Engineer: The binder covers a patch of loops, a strand and a helix on a polyketide cyclase / dehydrase family protein from Mycobacteriaceae.

The target is: MAVRTSRKLVIEAPPEAIMDALADVEALLSYTPAYRRVEILDRYDDGRPHHVRLAVKVLGRVDEELLEFRWGPDWLVWDAAQTKQQYAQHVEYTLRPDHVGTSTTVTVDVTVEPDSLIPDYFIKRAGKTIIDAANEGLRQRVLRGKASDQPE

The starting 78-residue minibinder is: SFSELFKEFFFELLKEVYGMSEGEVDLLKDKFKNVKPEEFTLQIDIEYDPNNPDAEPLFRYNGGPRMTFDELIELLRQ

Predicted structure:
Amino acid sequence: MAVRTSRKLVIEAPPEAIMDALADVEALLSYTPAYRRVEILDRYDDGRPHHVRLAVKVLGRVDEELLEFRWGPDWLVWDAAQTKQQYAQHVEYTLRPDHVGTSTTVTVDVTVEPDSLIPDYFIKRAGKTIIDAANEGLRQRVLRGKASDQPE
Amino acid sequence: SFSELFKEFFFELLKEVYGMSEGEVDLLKDKFKNVKPEEFTLQIDIEYDPNNPDAEPLFRYNGGPRMTFDELIELLRQ
Repeated sequence: MAVRTSRKLVIEAPPEAIMDALADVEALLSYTPAYRRVEILDRYDDGRPHHVRLAVKVLGRVDEELLEFRWGPDWLVWDAAQTKQQYAQHVEYTLRPDHVGTSTTVTVDVTVEPDSLIPDYFIKRAGKTIIDAANEGLRQRVLRGKASDQPE
Repeated sequence: SFSELFKEFFFELLKEVYGMSEGEVDLLKDKFKNVKPEEFTLQIDIEYDPNNPDAEPLFRYNGGPRMTFDELIELLRQ
């Protein structure tokens, strides 16, 4: 059965800064504890990651995922190939700036088709926790990058 | 087996879903260290809807009344 989760976070930065931070996929290891290993397999001509191998630990179990990324100016989408613990995974990041352009609402939409004995309720709850941690870590990384650009 | 999976999975829920510290989880693990998985699933019974991922599971402790996970954890901290 498909398990769908949607989470939102406001980051006080323009979309371009957030998209650049999302492209730095190796940084996920520094702020998302569930991610154990990240490997960029190849990149598009503009340098953005195309295929990424990811090891993720969820509820005590490690899964190896092969992700295919697709990029727009204010969105990111990836799909995971089938693994031993899930038939499919689809993730969408959508960025919507405020009217002033100084803050951006980041929406993360995740769909997973689990292949597991763990009840779907708990898979959904664990997914929310992982997404929230990743989003807050992304926010902190973006804001640190913004602060280091300030005169001091 | 399900019993072995359930016992291990229960403690992972405490950490990953409910944000309990590693130290507090270890104390609860120690409380159940001599409880075999089959007995664990008798002491802590989970009722969930396999067709609805939004329906919150309920628990019984030693055949008692239905309770939420938070109520169960408060009871176990006694």

Analyst: That patch includes Leu59 to Arg61, the Leu117 to Pro119 loop, and helical residues from Asp120 to Thr129. All structures and outcomes here are computed predictions, not measurements.

Engineer: What about Phe9Tyr, Glu12Gln and Glu16His in the binder's first helix, with Pro57Ile in a loop?

Analyst: The design scores far below the start, with no reliable pose. Originally, binder Phe9 touches target Ile118 and Pro119, both glutamates meet target Leu59 and Gly60, and binder Pro57 meets target Tyr121 and Phe122. The four effects cannot be separated.

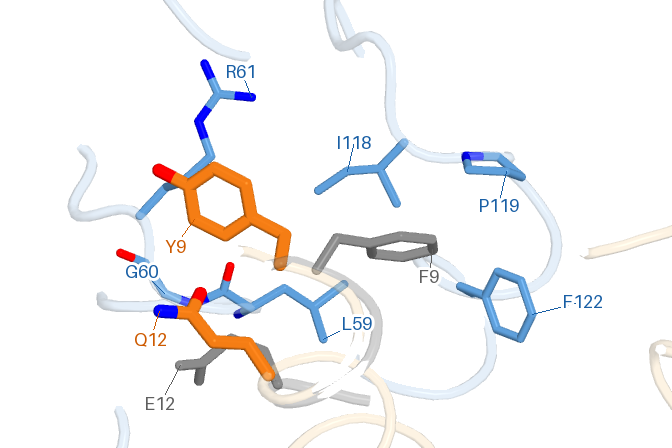
Phe9Tyr and Glu12Gln are overlaid on the earlier pose near target Leu59 and Ile118, with old side chains gray, new ones orange and target residues blue. Here and below, any dashes link polar atoms that lie close in one sampled model; the discussion ignores those that don't recur across predictions.

Engineer: And Phe9Asp, Val17Phe, Val25Leu and Pro53Asn?

Analyst: Computed binding goes down, and placement is uncertain. Asp9 would put charge where the binder met nonpolar target Ile118 and Pro119, but that is only one possible cause.

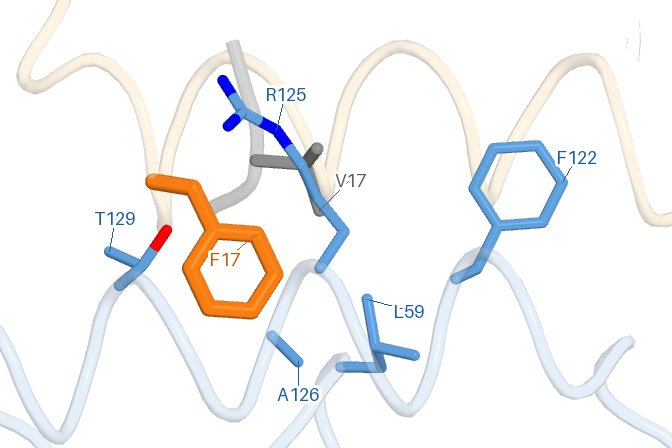
Val17Phe is shown with target Arg125, Ala126 and Thr129.

Engineer: What does Val17Asp do alone, in the first helix?

Analyst: It scores below the start. Binder Val17 rests against target Arg125 and Ala126; with aspartate there is no trustworthy pose to explain the drop.

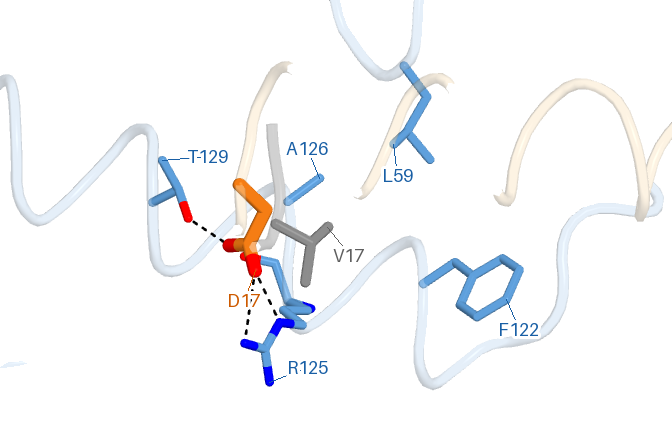
Val17Asp is shown with target Arg125, Ala126 and Thr129.

Engineer: How about Ser3Glu, Glu16Asp, Val17Phe and Tyr18Phe, all in that helix?

Analyst: Computed binding goes down, without a dependable pose. Binder Glu16 hydrogen-bonds to the backbone of target Leu59 and Gly60. The shorter aspartate might not reach, though nothing isolates it.

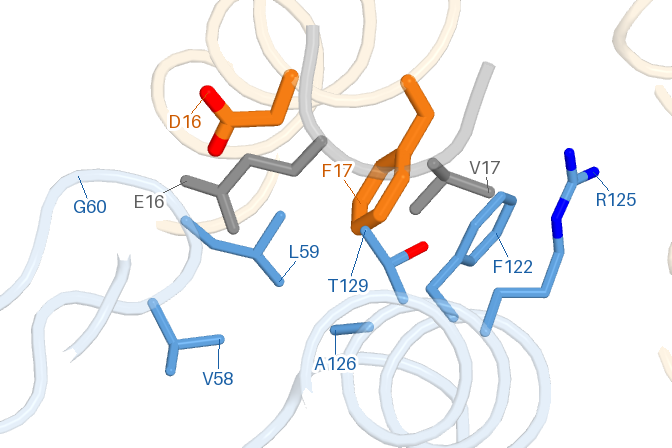
Val17Phe and Glu16Asp are shown with target Leu59, Gly60 and Arg125.

Engineer: And Phe2Met, Glu8Phe, Phe9Ile and Val17Asp?

Analyst: This scores above the start and becomes the running best, carrying all four forward. Binder Met2 and Phe8 make new contacts with target Leu117 and Gly60, respectively. Ile9 trades target Pro119 for Leu59 and Phe122, keeping Ile118, while Asp17 adds a hydrogen bond to target Thr129. Binder Phe6 and Phe10 also reach target Phe122. Broader nonpolar packing may help, but no single mutation earns the credit. Since Val17Asp scores lower alone, context evidently matters.

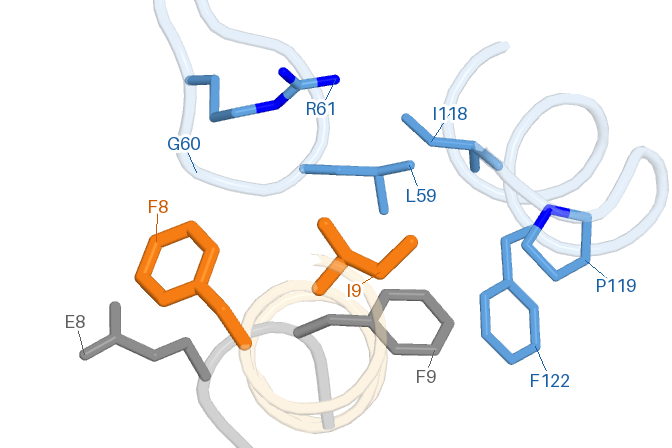
Phe9Ile and Glu8Phe are shown with target Leu59, Gly60, Ile118 and Phe122.

Engineer: From there, what about Leu5Ala, Phe10Met, Tyr18Arg and Tyr48Trp?

Analyst: Computed binding goes down sharply, leaving the pose unresolved. Binder loop residue Tyr48 hydrogen-bonds to the backbone of target Asp120 and Tyr121, and tryptophan lacks its hydroxyl. Changing Leu5 and Phe10 could also weaken packing on target Arg61 and Phe122.

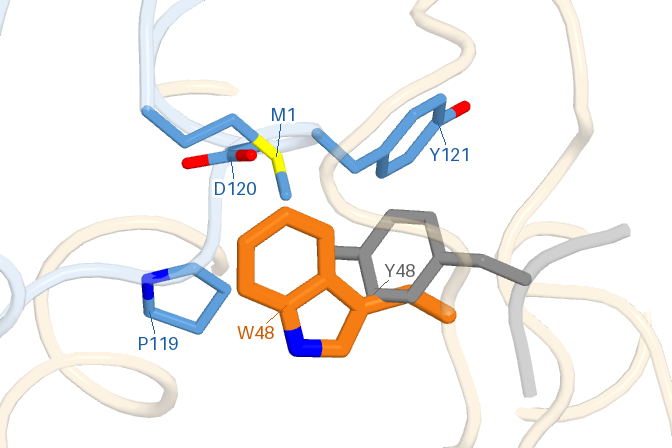
Tyr48Trp is overlaid on the earlier pose beside target Asp120 and Tyr121.

Engineer: And Leu5Glu, Phe8Tyr, Ile46Met and Glu56Tyr?

Analyst: They score far below the running best. The original residues touch target Arg61, Gly60, Pro119 and Tyr121, respectively. Glutamate beside arginine looks attractive, but no credible pose emerges to show a pairing.

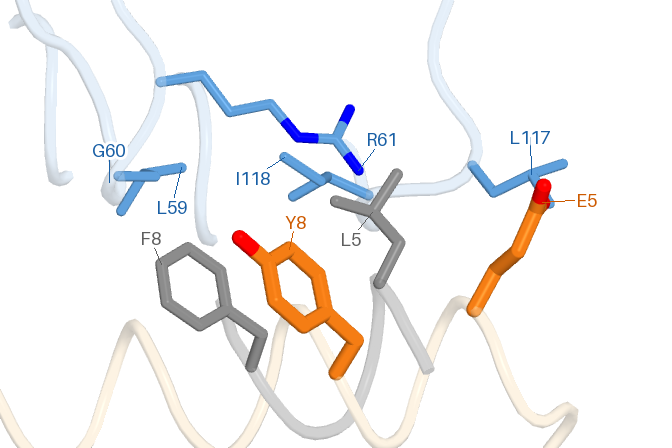
Phe8Tyr and Leu5Glu are shown with target Gly60 and Arg61.

Engineer: What about Glu24Lys, in the second helix?

Analyst: Computed binding goes down. Neither residue makes steady target contact. Binder Tyr48 loses packing on target Asp120 and binder Asp17 gains some on target Thr129, which hardly explains the result.

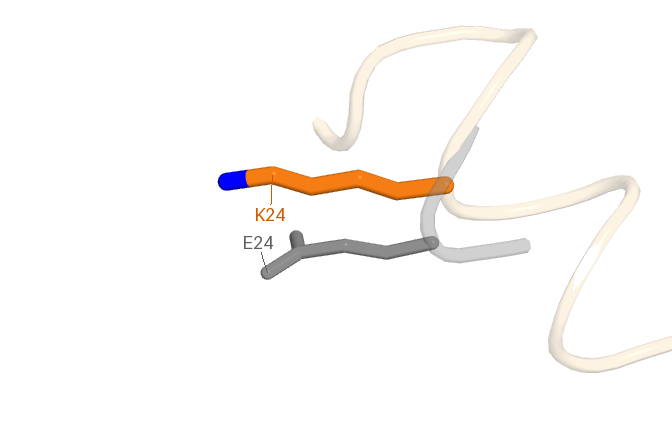
Glu24Lys is shown with no target residue close enough to draw.

Engineer: And Asp17Ile, back in the first helix?

Analyst: It scores about level with the running best, so aspartate stays. Isoleucine keeps the packing on target Arg125 and Ala126 but loses the Thr129 hydrogen bond. Other contacts come and go, so that bond appears replaceable.

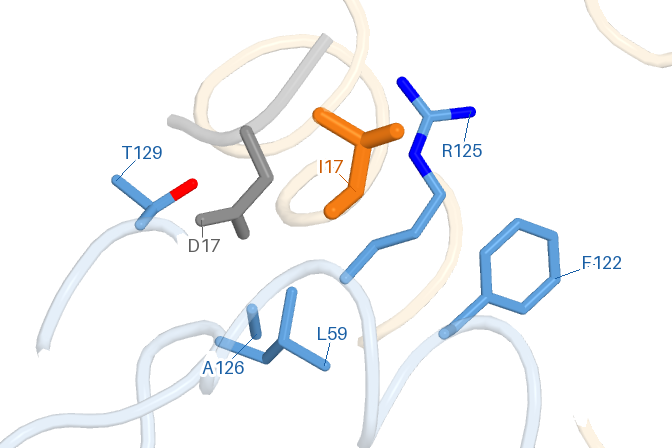
Asp17Ile is shown with target Arg125, Ala126 and Thr129.

Engineer: How does Leu5Tyr fare, near that helix's start?

Analyst: Computed binding goes down steeply. Tyrosine keeps leucine's contact with target Arg61, adds a hydrogen bond to it and reaches target Ile118. However, binder Ile9 loses target Leu59, suggesting that the ring disturbs neighboring packing.

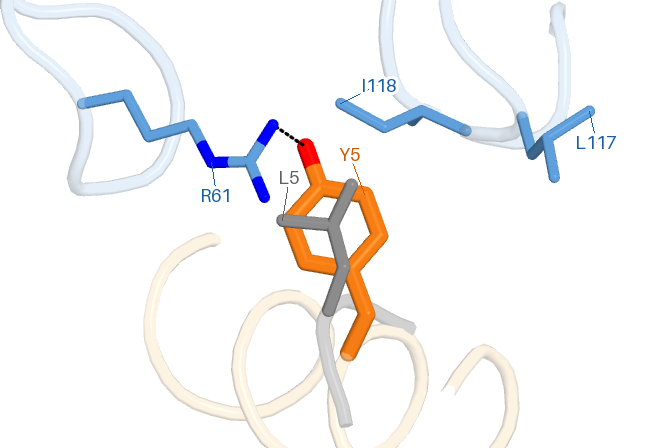
Leu5Tyr is shown with target Arg61, Leu117 and Ile118.

Engineer: And Leu5Ile?

Analyst: It scores below the running best. Isoleucine only grazes target Arg61 and Ile118, and binder Asp17 loses target Arg125. Branching nearer the backbone may fit less well than leucine's shape.

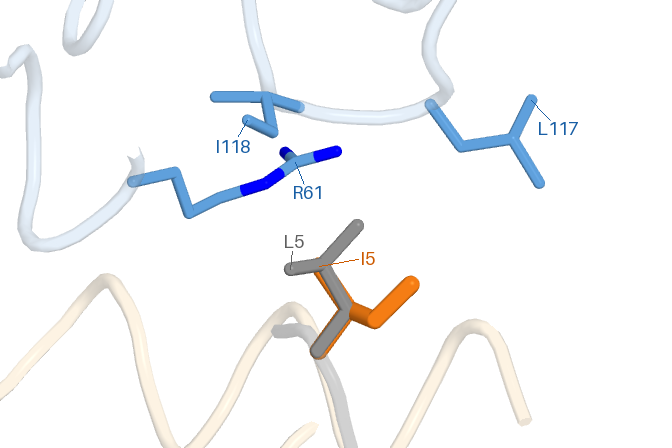
Leu5Ile is shown with target Arg61, Leu117 and Ile118.

Engineer: What about Asp17Glu?

Analyst: Computed binding goes down a long way. Glutamate keeps aspartate's contacts with target Arg125 and Ala126 and its Thr129 hydrogen bond, even adding packing there. The contacts leave the drop unexplained.

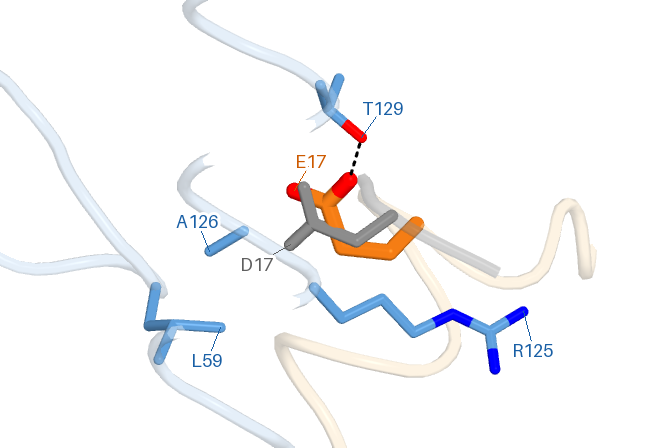
Asp17Glu is shown with target Arg125, Ala126 and Thr129.

Engineer: And Leu13Phe, one helical turn earlier?

Analyst: The design scores far above the running best and replaces it. Phenylalanine keeps leucine's contacts with target Leu59, Phe122 and Arg125 and adds Tyr121. Binder Phe69 also gains target Phe122, although binder Asp17 and Glu56 lose contacts. The larger ring probably fills the space beside the target's two aromatic residues more completely.

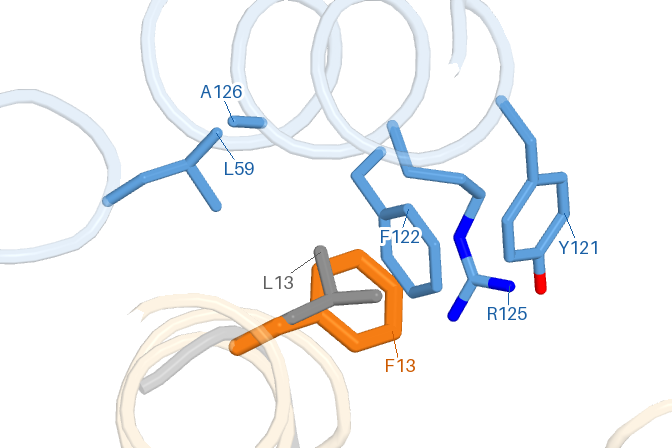
Leu13Phe is shown with target Leu59, Tyr121, Phe122 and Arg125.

Engineer: With Phe13 in place, what does the loop mutation Glu56Trp do?

Analyst: Computed binding goes down sharply. Glutamate only brushes target Tyr121, whereas tryptophan lies against it and Arg125. Binder Glu16 also gains a salt bridge to target Lys57. These additions do not account for the decline.

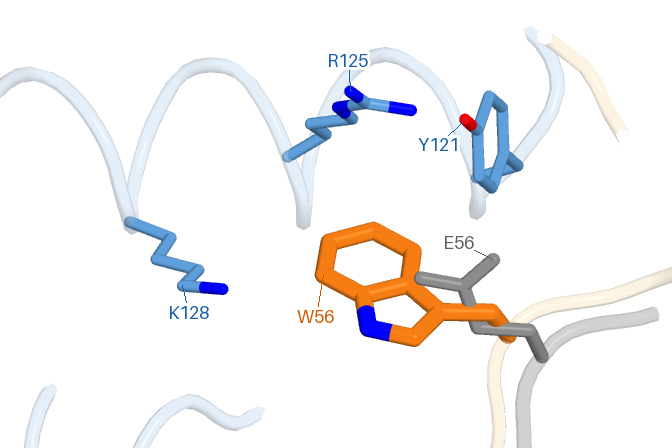
Glu56Trp is shown with target Tyr121, Arg125 and Lys128.

Engineer: How about Phe8Glu, Pro53Leu, Phe59Met and Phe69Leu?

Analyst: Together they score far below the running best. Binder Glu8 trades packing on target Gly60 for a salt bridge to Arg61, and Leu53 reaches target Val3, Asp120 and Lys124. But binder positions 59, in a strand, and 69, in a helix, largely lose their hold on target Tyr121, and 69 loses Phe122. The missing aromatic packing may outweigh the gains.

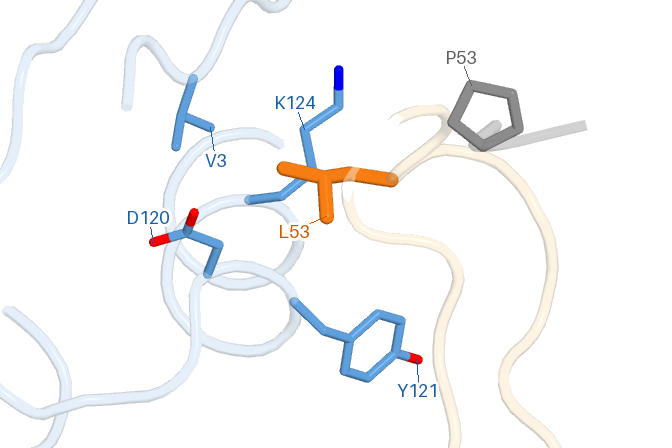
Pro53Leu is shown near target Val3, Asp120 and Lys124, with the old binder overlaid on the new pose.

Engineer: And Leu5Phe?

Analyst: Computed binding goes down. Phenylalanine touches target Arg61 and Ile118, as leucine now does, but binder Glu12 loses target Leu59. As with tyrosine, a ring here may unsettle nearby packing.

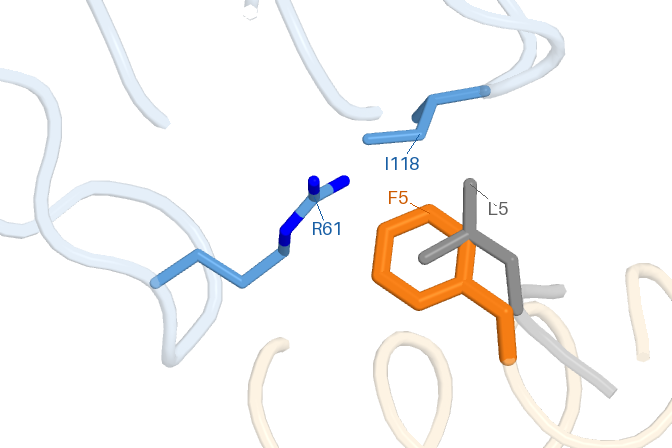
Leu5Phe is shown with target Arg61 and Ile118.

Engineer: What about Phe6Leu, Phe8Tyr, Glu12Tyr and Asp54Lys?

Analyst: This design scores far below the running best. Binder position 6 trades target Pro119 and Phe122 for Ile118, Tyr8 scarcely reaches target Gly60, and Tyr12 keeps glutamate's contacts. Asp54Lys removes a loop salt bridge to target Lys124 and brings like charges near each other. Several losses could contribute.

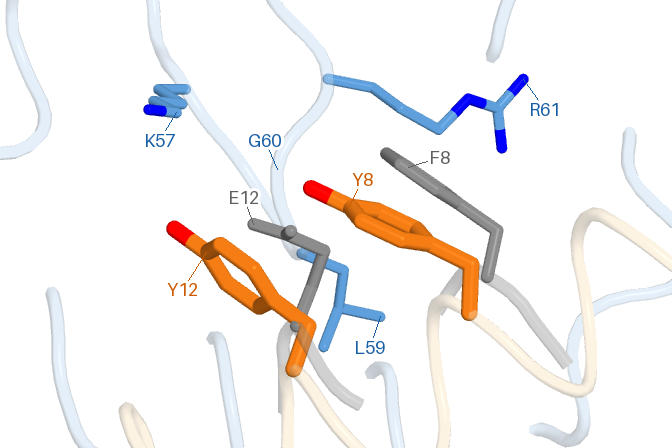
Glu12Tyr and Phe8Tyr are shown with target Leu59, Gly60 and Arg61.

Engineer: And Phe10Tyr, Phe13Ile, Tyr48Arg and Asp54Trp?

Analyst: Computed binding goes down steeply, with no convincing pose. The mutations alter two rings touching target Phe122, the hydrogen-bonding tyrosine and the partner of target Lys124, so the cause cannot be narrowed to one.

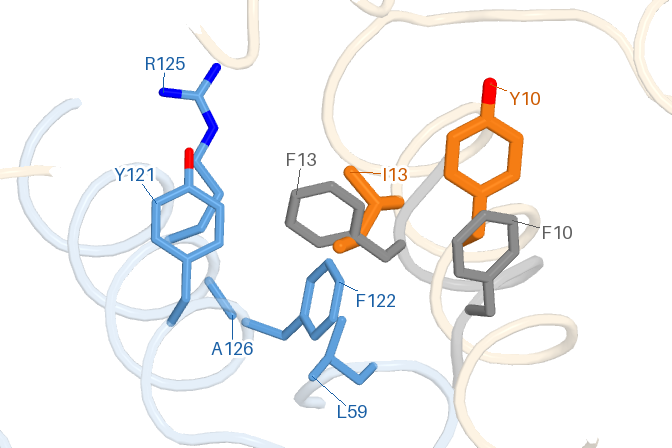
Phe13Ile and Phe10Tyr are shown with target Leu59, Tyr121 and Phe122.

Engineer: Which design is best overall?

Analyst: The one carrying Phe2Met, Glu8Phe, Phe9Ile, Leu13Phe and Val17Asp. It scores far above the start, with a confidently predicted interface.

Its sequence is: SMSELFKFIFFEFLKEDYGMSEGEVDLLKDKFKNVKPEEFTLQIDIEYDPNNPDAEPLFRYNGGPRMTFDELIELLRQ

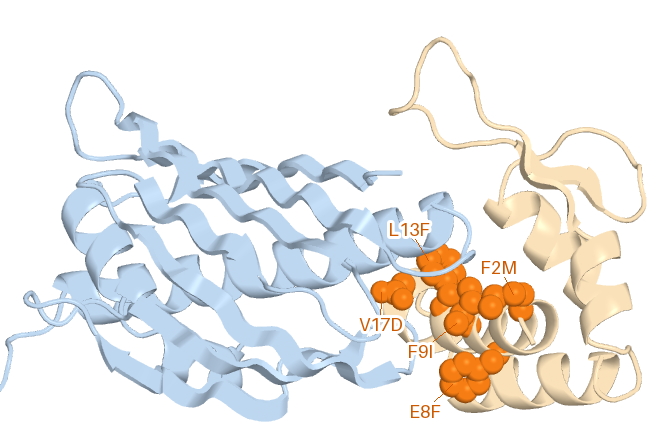
The final complex shows the target in pale blue and the binder in pale orange, with side chains that differ from the start as orange spheres.

Engineer: So what does this target want from a binder?

Analyst: The predictions favor nonpolar, largely aromatic packing around target Tyr121 and Phe122. Binder Phe13 has the clearest individual support, and Phe6, Ile9, Phe10, Phe59 and Phe69 complete the cluster. Binder Met2 and Phe8 cover target Leu117 and Gly60, while leucine is preferred at position 5, beside target Arg61 and Ile118.

Among polar contacts, the favored design keeps binder Tyr48 bonded to the target backbone and Asp54 paired with target Lys124, though neither is changed alone. Position 17 accepts aspartate or isoleucine once the other helix mutations are present.

The predictions argue against rings or isoleucine at binder position 5, glutamate at 17, lysine at 24 and tryptophan at 56. They also warn against simply adding contacts, since an extra hydrogen bond or salt bridge can accompany weaker computed binding.